# Designing a nanobody against an RNA-binding protein from *Mesorhizobium albiziae*

The target is an RNA-binding protein from *Mesorhizobium albiziae*, and the sequence shown may be just one domain of it. The binder is a nanobody, and residues in both chains are numbered sequentially along the sequences below.

Target: MPFTKYSSIFTPDDLEILQKVFDKLCTERRLALKDGDQRERLALEVMDAFQNGFTDDVELWRLFSKRRTAIA

Starting nanobody: QVQLQESGGGLVQAGGSLRLSCAASGSDDTILLMGWYRQAPGKQRELVAHSLRDGRTNYADSVKGRFTISRDNAKNTVYLQMNSLKPEDTAVYYCNAIDLDDYPRLYLYWGQGTQVTVSS

Co-folded model of the target and the binder:
């Protein structure tokens, strides 16, 4: 589901950015839906970074992507 | 469907204190993020503070040391204790929440806002 429209006072595509980055990271880390604890923890990290000003989707994704830190 | 209800706004003199509350209803789970934004007339909405389910908090620089966010996860309620209030804190304060429904979907919810007015 791409995003939830929400009435409002505040605009956003913020949720779309968060959802896009979260989905990409879950795919990279092979987190299945049953991996709820790991997905929840990742969502918390992504949301924390977003709220601290990392609102560009590429920049936000780069903060958490493990592709740069190779693990065999 | 989550609904957010703010309370605690009002008129207060500079140097005073207020405590805002925001209760979320309609969620089976503890909400991942609850936070507060504010919007003064003619300005864009800005972050005030947020609180994650795991206890992490973050504050705008303009309120650090004066405002404290806290949560009661059992009640899905977030609080904002606002001390040493200044006229520039005058704004409509909005509660928001982000929840991860069934782990694939993030949902963002906003309250309707509560007015805080700080007189000098």
């Amino acid at each position: 589901m791409p995003f939830t429209k929400y009435s409002s006072i505040f605009t956003p595509d913020d949720l779309e950015i968060l959802q896009k980055v979260f989905d990409k990271l879950c795919t990279e880390r092979r987190l299945a839906l049953k991996d709820g604890d790991q997905r929840e923890r990742l969502a918390l990290e992504v949301m924390d970074a977003f709220q601290n000003g990392f609102t560009d989707d590429v920049e936000l994704w780069r903060l958490f992507s493990k592709r740069r830190t190779a693990i065999a | 469907q989550v609904q957010l209800q703010e309370s605690g706004g009002g008129l207060v003199q500079a140097g005073g204190s207020l405590r805002l509350s925001c209760a979320a209803s309609g969620s089976d789970d503890t909400i991942l993020l609850m936070g507060w934004y504010r919007q003064a007339p003619g300005k864009q909405r800005e972050l005030v503070a947020h609180s994650l389910r795991d206890g992490r908090t973050n504050y705008a620089d303009s309120v650090k040391g004066r405002f404290t966010i806290s949560r009661d996860n059992a009640k899905n309620t977030v609080y904002l204790q606002m001390n040493s209030l200044k006229p520039e804190d005058t704004a409509v304060y909005y509660c928001n929440a982000i929840d991860l429904d069934d782990y694939p979907r993030l949902y963002l919810y906003w309250g309707q806002g509560t007015q805080v007015t700080v007189s000098s």

The structures and the rankings in this post are all computed: each verdict on binding comes from how a modelled interface rates, not from a lab measurement.

## 1. R56P

The first mutation replaces R56, in the nanobody's CDR2, with proline. The variant ranks lower than the starting design, so the starting design stays as the template. In the template, R56 forms a salt bridge with the target's E45. Proline has no charge and cannot make that pairing, which probably accounts for at least part of the drop. The model doesn't settle on a reliable placement for the variant, so its new contacts can't be read.

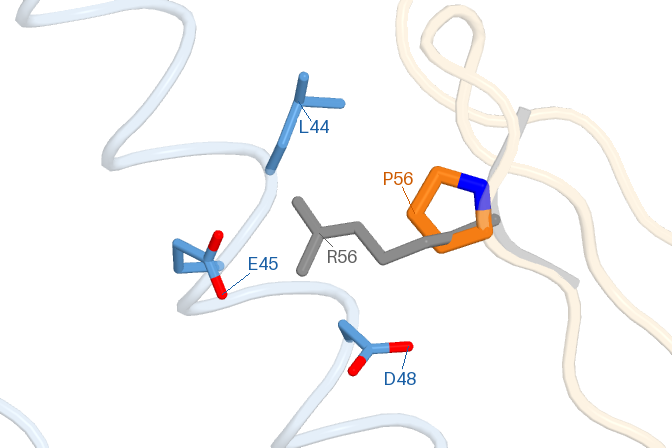
R56P, with the old side chain in gray, the new one in orange and the target's L44, E45 and D48 in blue, the variant laid onto the earlier design's pose. Each close-up shows one of several predicted models, with close polar atoms joined by dashes; a bond that most other predictions lack is treated as absent in the text.

## 2. L32R + D102T

Two mutations arrive together here: L32R in CDR1 and D102T in CDR3. The pair ranks far lower, and the template is unchanged. L32 sits against the target's E40, L44 and M47, while D102 only grazes L33. Arginine brings a positive charge to a spot lined partly by the oily L44 and M47, which may be costly even with the acidic E40 nearby. The two mutations were not separated, though, and the variant's pose is too uncertain to show where either new side chain goes.

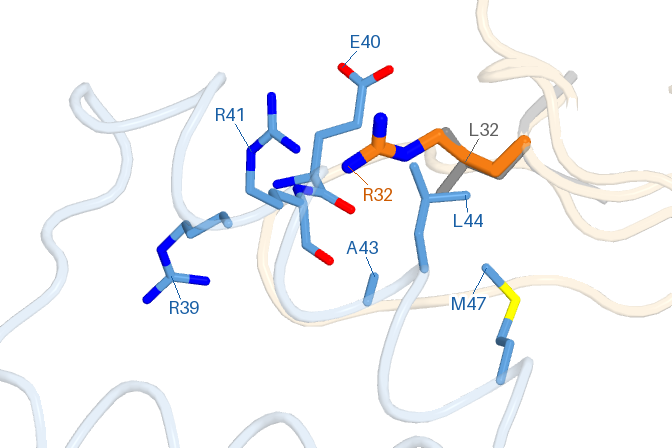
L32R, laid onto the earlier design's pose, with the target's R39, E40, R41, A43, L44 and M47.

## 3. T30P

T30, in CDR1, becomes proline. This version ranks lower, and the template holds. The contacts offer no explanation: T30 has no steady contact with the target in the template, and the variant's own pose is unclear. Whatever the cost is, it isn't the loss of a visible interaction.

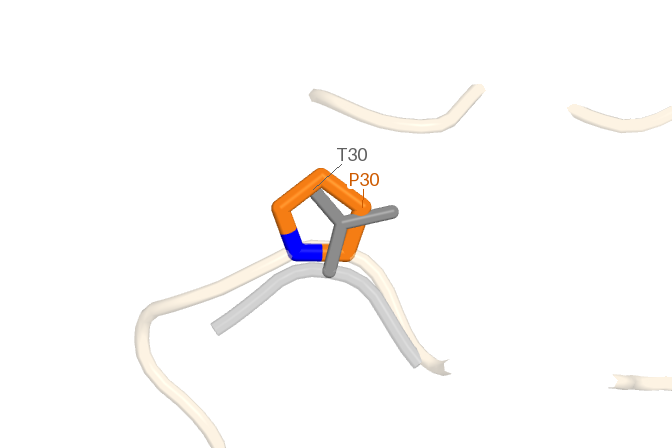
T30P, laid onto the earlier design's pose, with no target residue close enough to be drawn.

## 4. L108K

L108, near the end of CDR3, is swapped for lysine. The result ranks far lower, so the starting design remains the template. L108 packs against the target's L15, one oily side chain on another. Lysine puts a positive charge there instead, a poor match for leucine and a likely reason for the fall. No dependable pose emerges for the variant, so lysine's actual position is unknown.

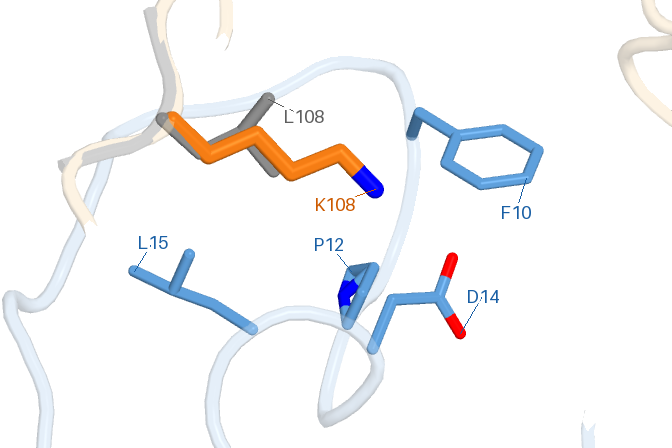
L108K, laid onto the earlier design's pose, with the target's F10, P12, D14 and L15.

## 5. R105V

R105, also in CDR3, changes to valine. It ranks lower, and the template stays put. R105 makes only marginal contact with the target's Q19 and D23. Valine is smaller and uncharged, so it gives up any attraction between arginine and the acidic D23. That is a tentative reason, since the original contact is slight and the variant is not confidently placed.

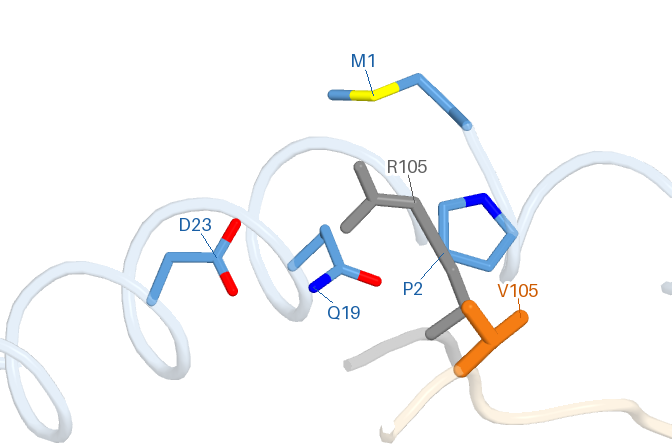
R105V, with the target's M1, P2, Q19 and D23.

## 6. D54S

In CDR2, D54 becomes serine. The variant ranks lower, leaving the template as it was. D54 has just a light touch on the target's L44, and serine is smaller and has no charge. Neither fact explains the drop well, and the model gives no trustworthy view of the serine.

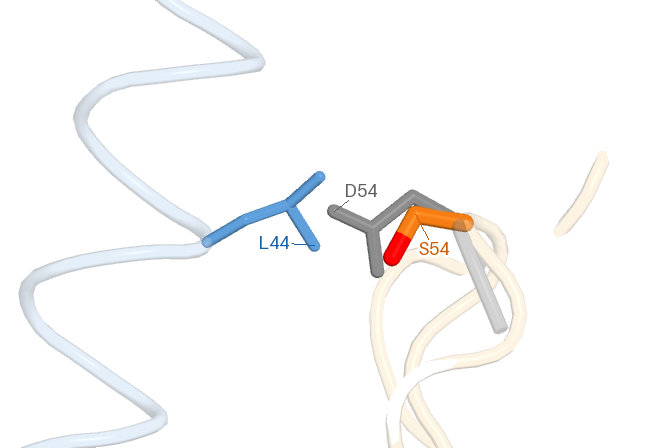
D54S, laid onto the earlier design's pose, with the target's L44.

## 7. L32F + L108T

This round revisits two positions at once, with L32F in CDR1 and L108T in CDR3. Together they rank lower, and the template does not change. In the template, L32 packs on the target's E40, L44 and M47, and L108 packs on L15. Phenylalanine keeps position 32 oily but is bulkier; threonine makes position 108 smaller and more polar. Either change could disturb a fit built around leucine, but the pair can't say which matters more, and the predicted pose is not firm enough to help.

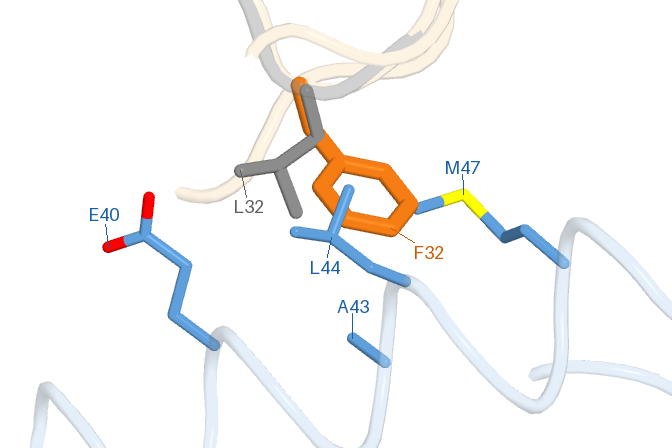
L32F, laid onto the earlier design's pose, with the target's E40, A43, L44 and M47.

## 8. R105L

R105 is tested again, this time as leucine. Like the valine version, it ranks lower, and the template is kept. Leucine is larger than valine but equally uncharged. What the two variants share is the loss of arginine's positive charge near the target's D23, so charge is a reasonable suspect at this position. The evidence remains thin, because the template's contacts here are marginal and the leucine's pose is unsettled.

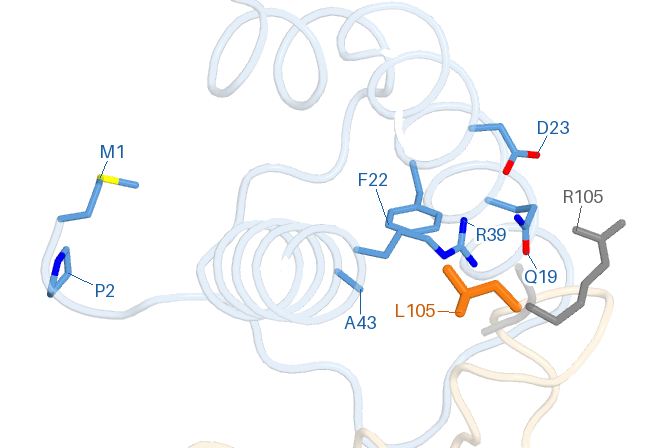
R105L, with the target's M1, P2, Q19, F22, D23, R39 and A43.

## 9. D99E

D99, in CDR3, becomes glutamate, which has the same negative charge on a slightly longer side chain. The variant ranks higher and becomes the new template. The contacts don't reveal why. Neither D99 nor E99 has a steady contact with the target, and the one listed difference is a loss: the nanobody's R53 no longer packs on the target's E40. The gain is best taken as a prediction without a visible cause.

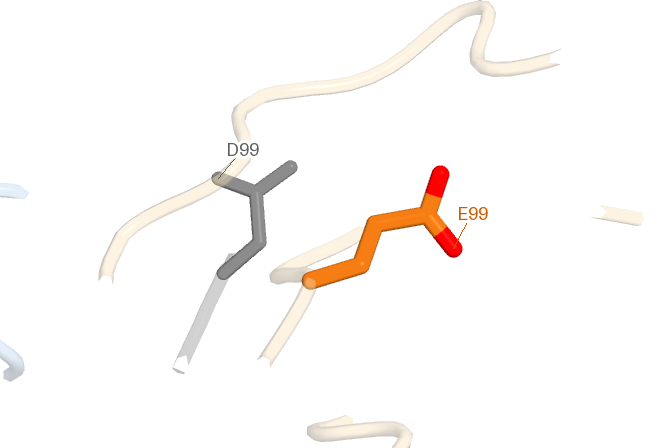
D99E, with no target residue close enough to be drawn.

## 10. L52D

With E99 in place, the next mutation turns L52, in CDR2, into aspartate. It ranks lower, so the D99E design stays the template. L52 packs on the target's L44 and D48; D52 keeps L44 but loses D48. Elsewhere, L33 lets go of M47, D54 of L44, and R56 loses its salt bridge with E45, while R45 gains packing on I9. Putting a negative charge beside the acidic D48 is a likely source of trouble.

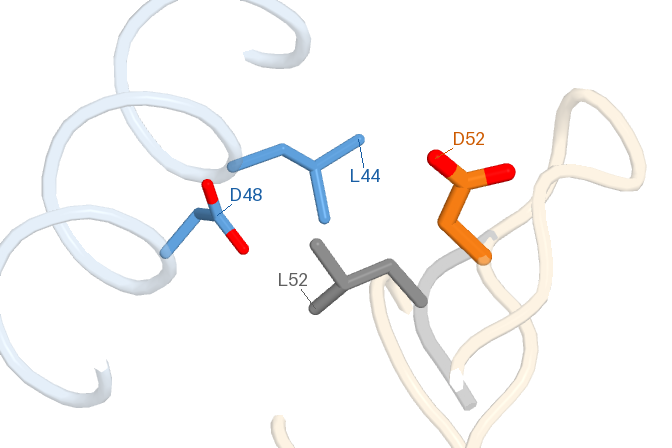
L52D, with the target's L44 and D48.

## 11. T30V + L100A

Two loop positions change together: T30V in CDR1 and L100A in CDR3. The combination ranks far lower, and the template is retained. In the template, T30 lightly touches the target's E40, and L100 packs on F22. Alanine is much smaller than leucine, so it probably fills the space against F22 less well. Valine, for its part, lacks threonine's hydroxyl. The two effects can't be told apart here, and the variant's pose is not reliable.

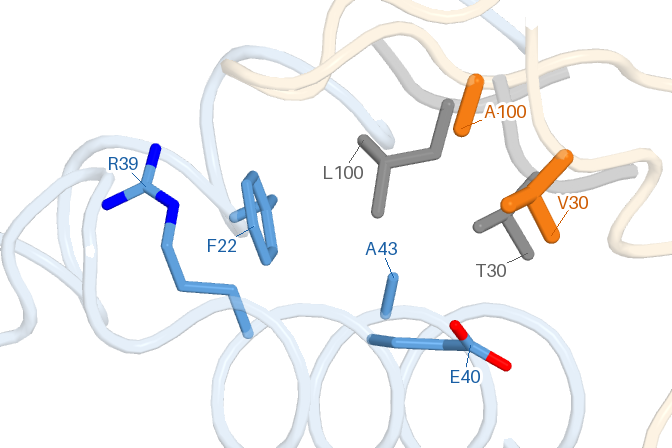
L100A and T30V, with the target's F22, R39, E40 and A43.

## 12. T30P

Proline returns to position 30, now on the template that carries E99. This time the variant ranks far lower, and the template stands. T30 has a faint contact with the target's E40 in this background, but losing so little would hardly explain so large a drop. Again the variant can't be placed with confidence, and the contacts leave the cause open.

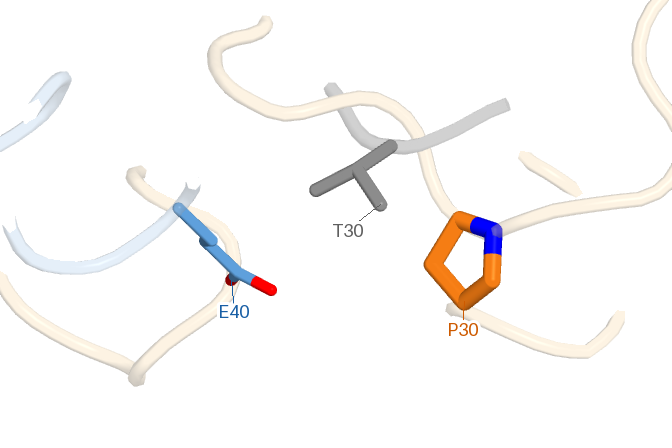
T30P on the D99E template, with the target's E40.

## 13. P104G

P104, in CDR3, is replaced by glycine. The design ranks higher and becomes the template. The backbone at position 104 keeps its hydrogen bond to the target's Q19, but glycine, with no side chain to speak of, gives up proline's packing on F22 and R39. D102 also loses its packing on L33 and a backbone hydrogen bond to R39. In return, R45 packs on I9 and L106 on Q19. The contacts lost are at least as many as those gained, so they don't explain the better ranking.

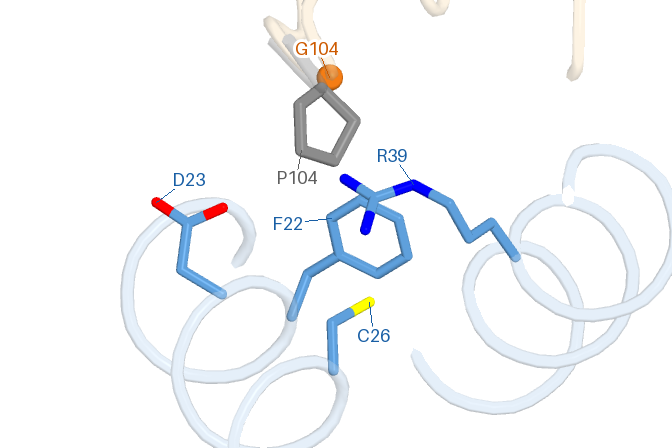
P104G, with the target's F22, D23, C26 and R39.

## 14. R56P

The R56P mutation gets a second test, on the template with E99 and G104. It ranks lower here too, and the template carries on. R56 now forms salt bridges with both E45 and D48 of the target and packs on D48. P56 has no steady contact at all. T30 gains a hydrogen bond to E40 and L100 packs on E40, but R53 loses its salt bridge with E40 and D54 its packing on L44. Losing a positive charge that faces two acidic residues is the likeliest reason.

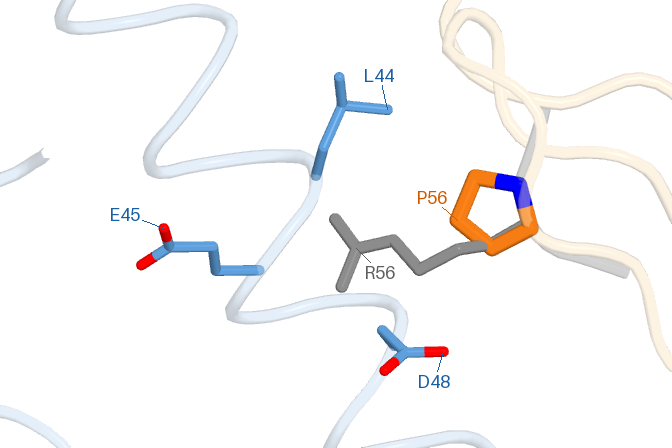
R56P on the later template, with the target's L44, E45 and D48.

## 15. L52I

L52 changes to isoleucine, a side chain of the same size and similar oiliness but a different shape. The variant ranks far lower, and the template is unchanged. I52 still packs on the target's L44 but loses D48. Around it, H50 drops its packing on Q51, and R56 loses both its packing on D48 and its salt bridge there; L108 gains packing on L15. Because size and oiliness are nearly the same, shape may be what matters at this spot.

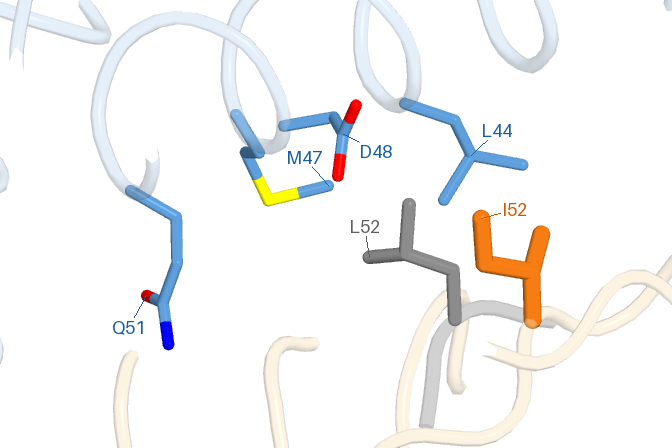
L52I, with the target's L44, M47, D48 and Q51.

## 16. N58K + L106F

This pair combines N58K in CDR2 with L106F in CDR3. It ranks higher, and both mutations enter the template. N58 barely reaches the target's Q51 and N52, whereas K58 packs on I9 and Q51, and its side chain hydrogen-bonds to the backbone of Q51. L106 packs on L15, L18 and Q19; F106 keeps all three and adds F22 and A43, while the backbone at 106 holds its hydrogen bond to Q19. Nearby, the Y37 side chain shifts its hydrogen bond from the backbone of S8 to that of I9, H50 picks up packing on I9, and Y37 and R45 lose theirs. A longer side chain at 58 and a larger aromatic one at 106 could each plausibly help, but they were never tested apart, so the credit is shared.

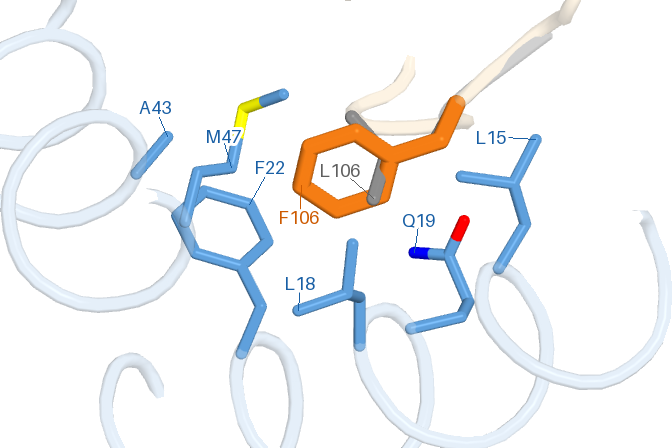
L106F, with the target's L15, L18, Q19, F22, A43 and M47.

## 17. R53D

R53, in CDR2, becomes aspartate, reversing its charge. The variant ranks lower, and the template remains. R53 has a salt bridge with the target's E40 and packs on L44; D53 keeps only the packing. T30 gains a hydrogen bond to E40 and L100 packs on it, but H50 and K58 both lose contact with I9, and D54 now lies close to the like-charged E45. Swapping a positive charge for a negative one near E40 is the probable cause.

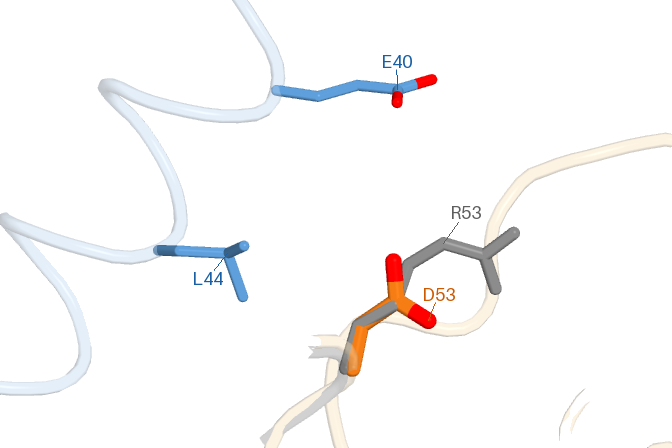
R53D, with the target's E40 and L44.

## 18. G104P

Position 104 goes back from glycine to proline, on the template that now includes K58 and F106. The reversal ranks lower, so glycine is kept. Proline regains its packing on the target's F22 and R39, and the backbone hydrogen bond to Q19 persists. D102 recovers its packing on L33 and its backbone hydrogen bond to R39, and F106 adds packing on M47. A richer set of contacts comes with a lower ranking, so the visible contacts again fail to explain the preference for glycine.

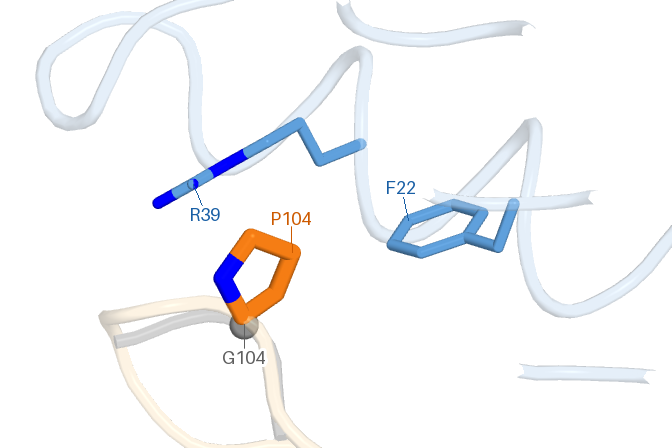
G104P, with the target's F22 and R39.

## The resulting design

The best design overall is the template from round 16, which carries D99E, P104G, N58K and L106F. It ranks far higher than the starting nanobody, and its predicted interface is confident.

Final nanobody: QVQLQESGGGLVQAGGSLRLSCAASGSDDTILLMGWYRQAPGKQRELVAHSLRDGRTKYADSVKGRFTISRDNAKNTVYLQMNSLKPEDTAVYYCNAIELDDYGRFYLYWGQGTQVTVSS

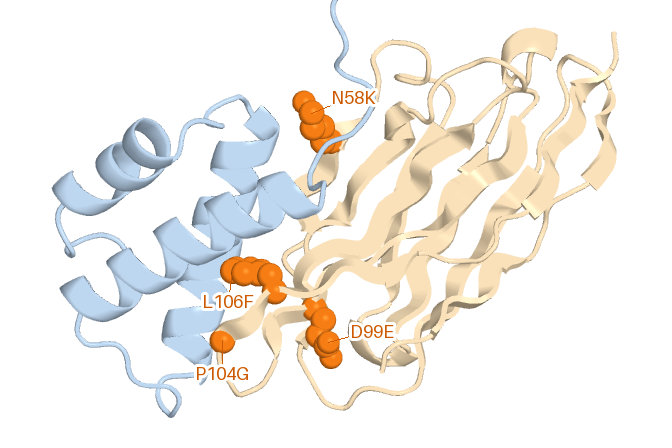
The whole final complex, with the target in pale blue, the nanobody in pale orange and the side chains that differ from the start as orange spheres.

## What this target wants from a binder

The predictions favor positive charge where CDR2 faces the target's acidic residues. R56 pairs with E45 and D48, and R53 pairs with E40. Proline at 56 ranks lower on two templates, and aspartate at 53 ranks lower too. Arginine also seems preferred at 105, near D23, though its contacts there are faint.

Between those arginines, the predictions favor leucine at 52, against L44, M47 and D48. Aspartate and even isoleucine rank lower, so both oiliness and shape appear to count. Oily side chains also look right at 32, facing L44 and M47, and at 100, facing F22, but the variants at both positions were tested only alongside other mutations. At 108, lysine alone ranks far lower, which argues against a charge there, even though leucine's contact with L15 is not a steady feature of the final model.

A large aromatic at 106, reaching L15, L18, Q19, F22 and A43, and a lysine at 58, reaching I9 and Q51, are favored as a pair; how much each contributes is unknown.

Some preferences have no clear explanation in the contacts. Glycine beats proline at 104 in both directions, glutamate beats aspartate at 99 without touching the target, and aspartate beats serine at 54. Threonine at 30 is best left alone: proline ranks lower twice, and valine did so in company with L100A.

What to avoid, on these predictions, is removing or reversing the positive charges facing E40, E45 and D48, placing a charge at 52 or 108, and assuming that more contacts always mean a better predicted binder.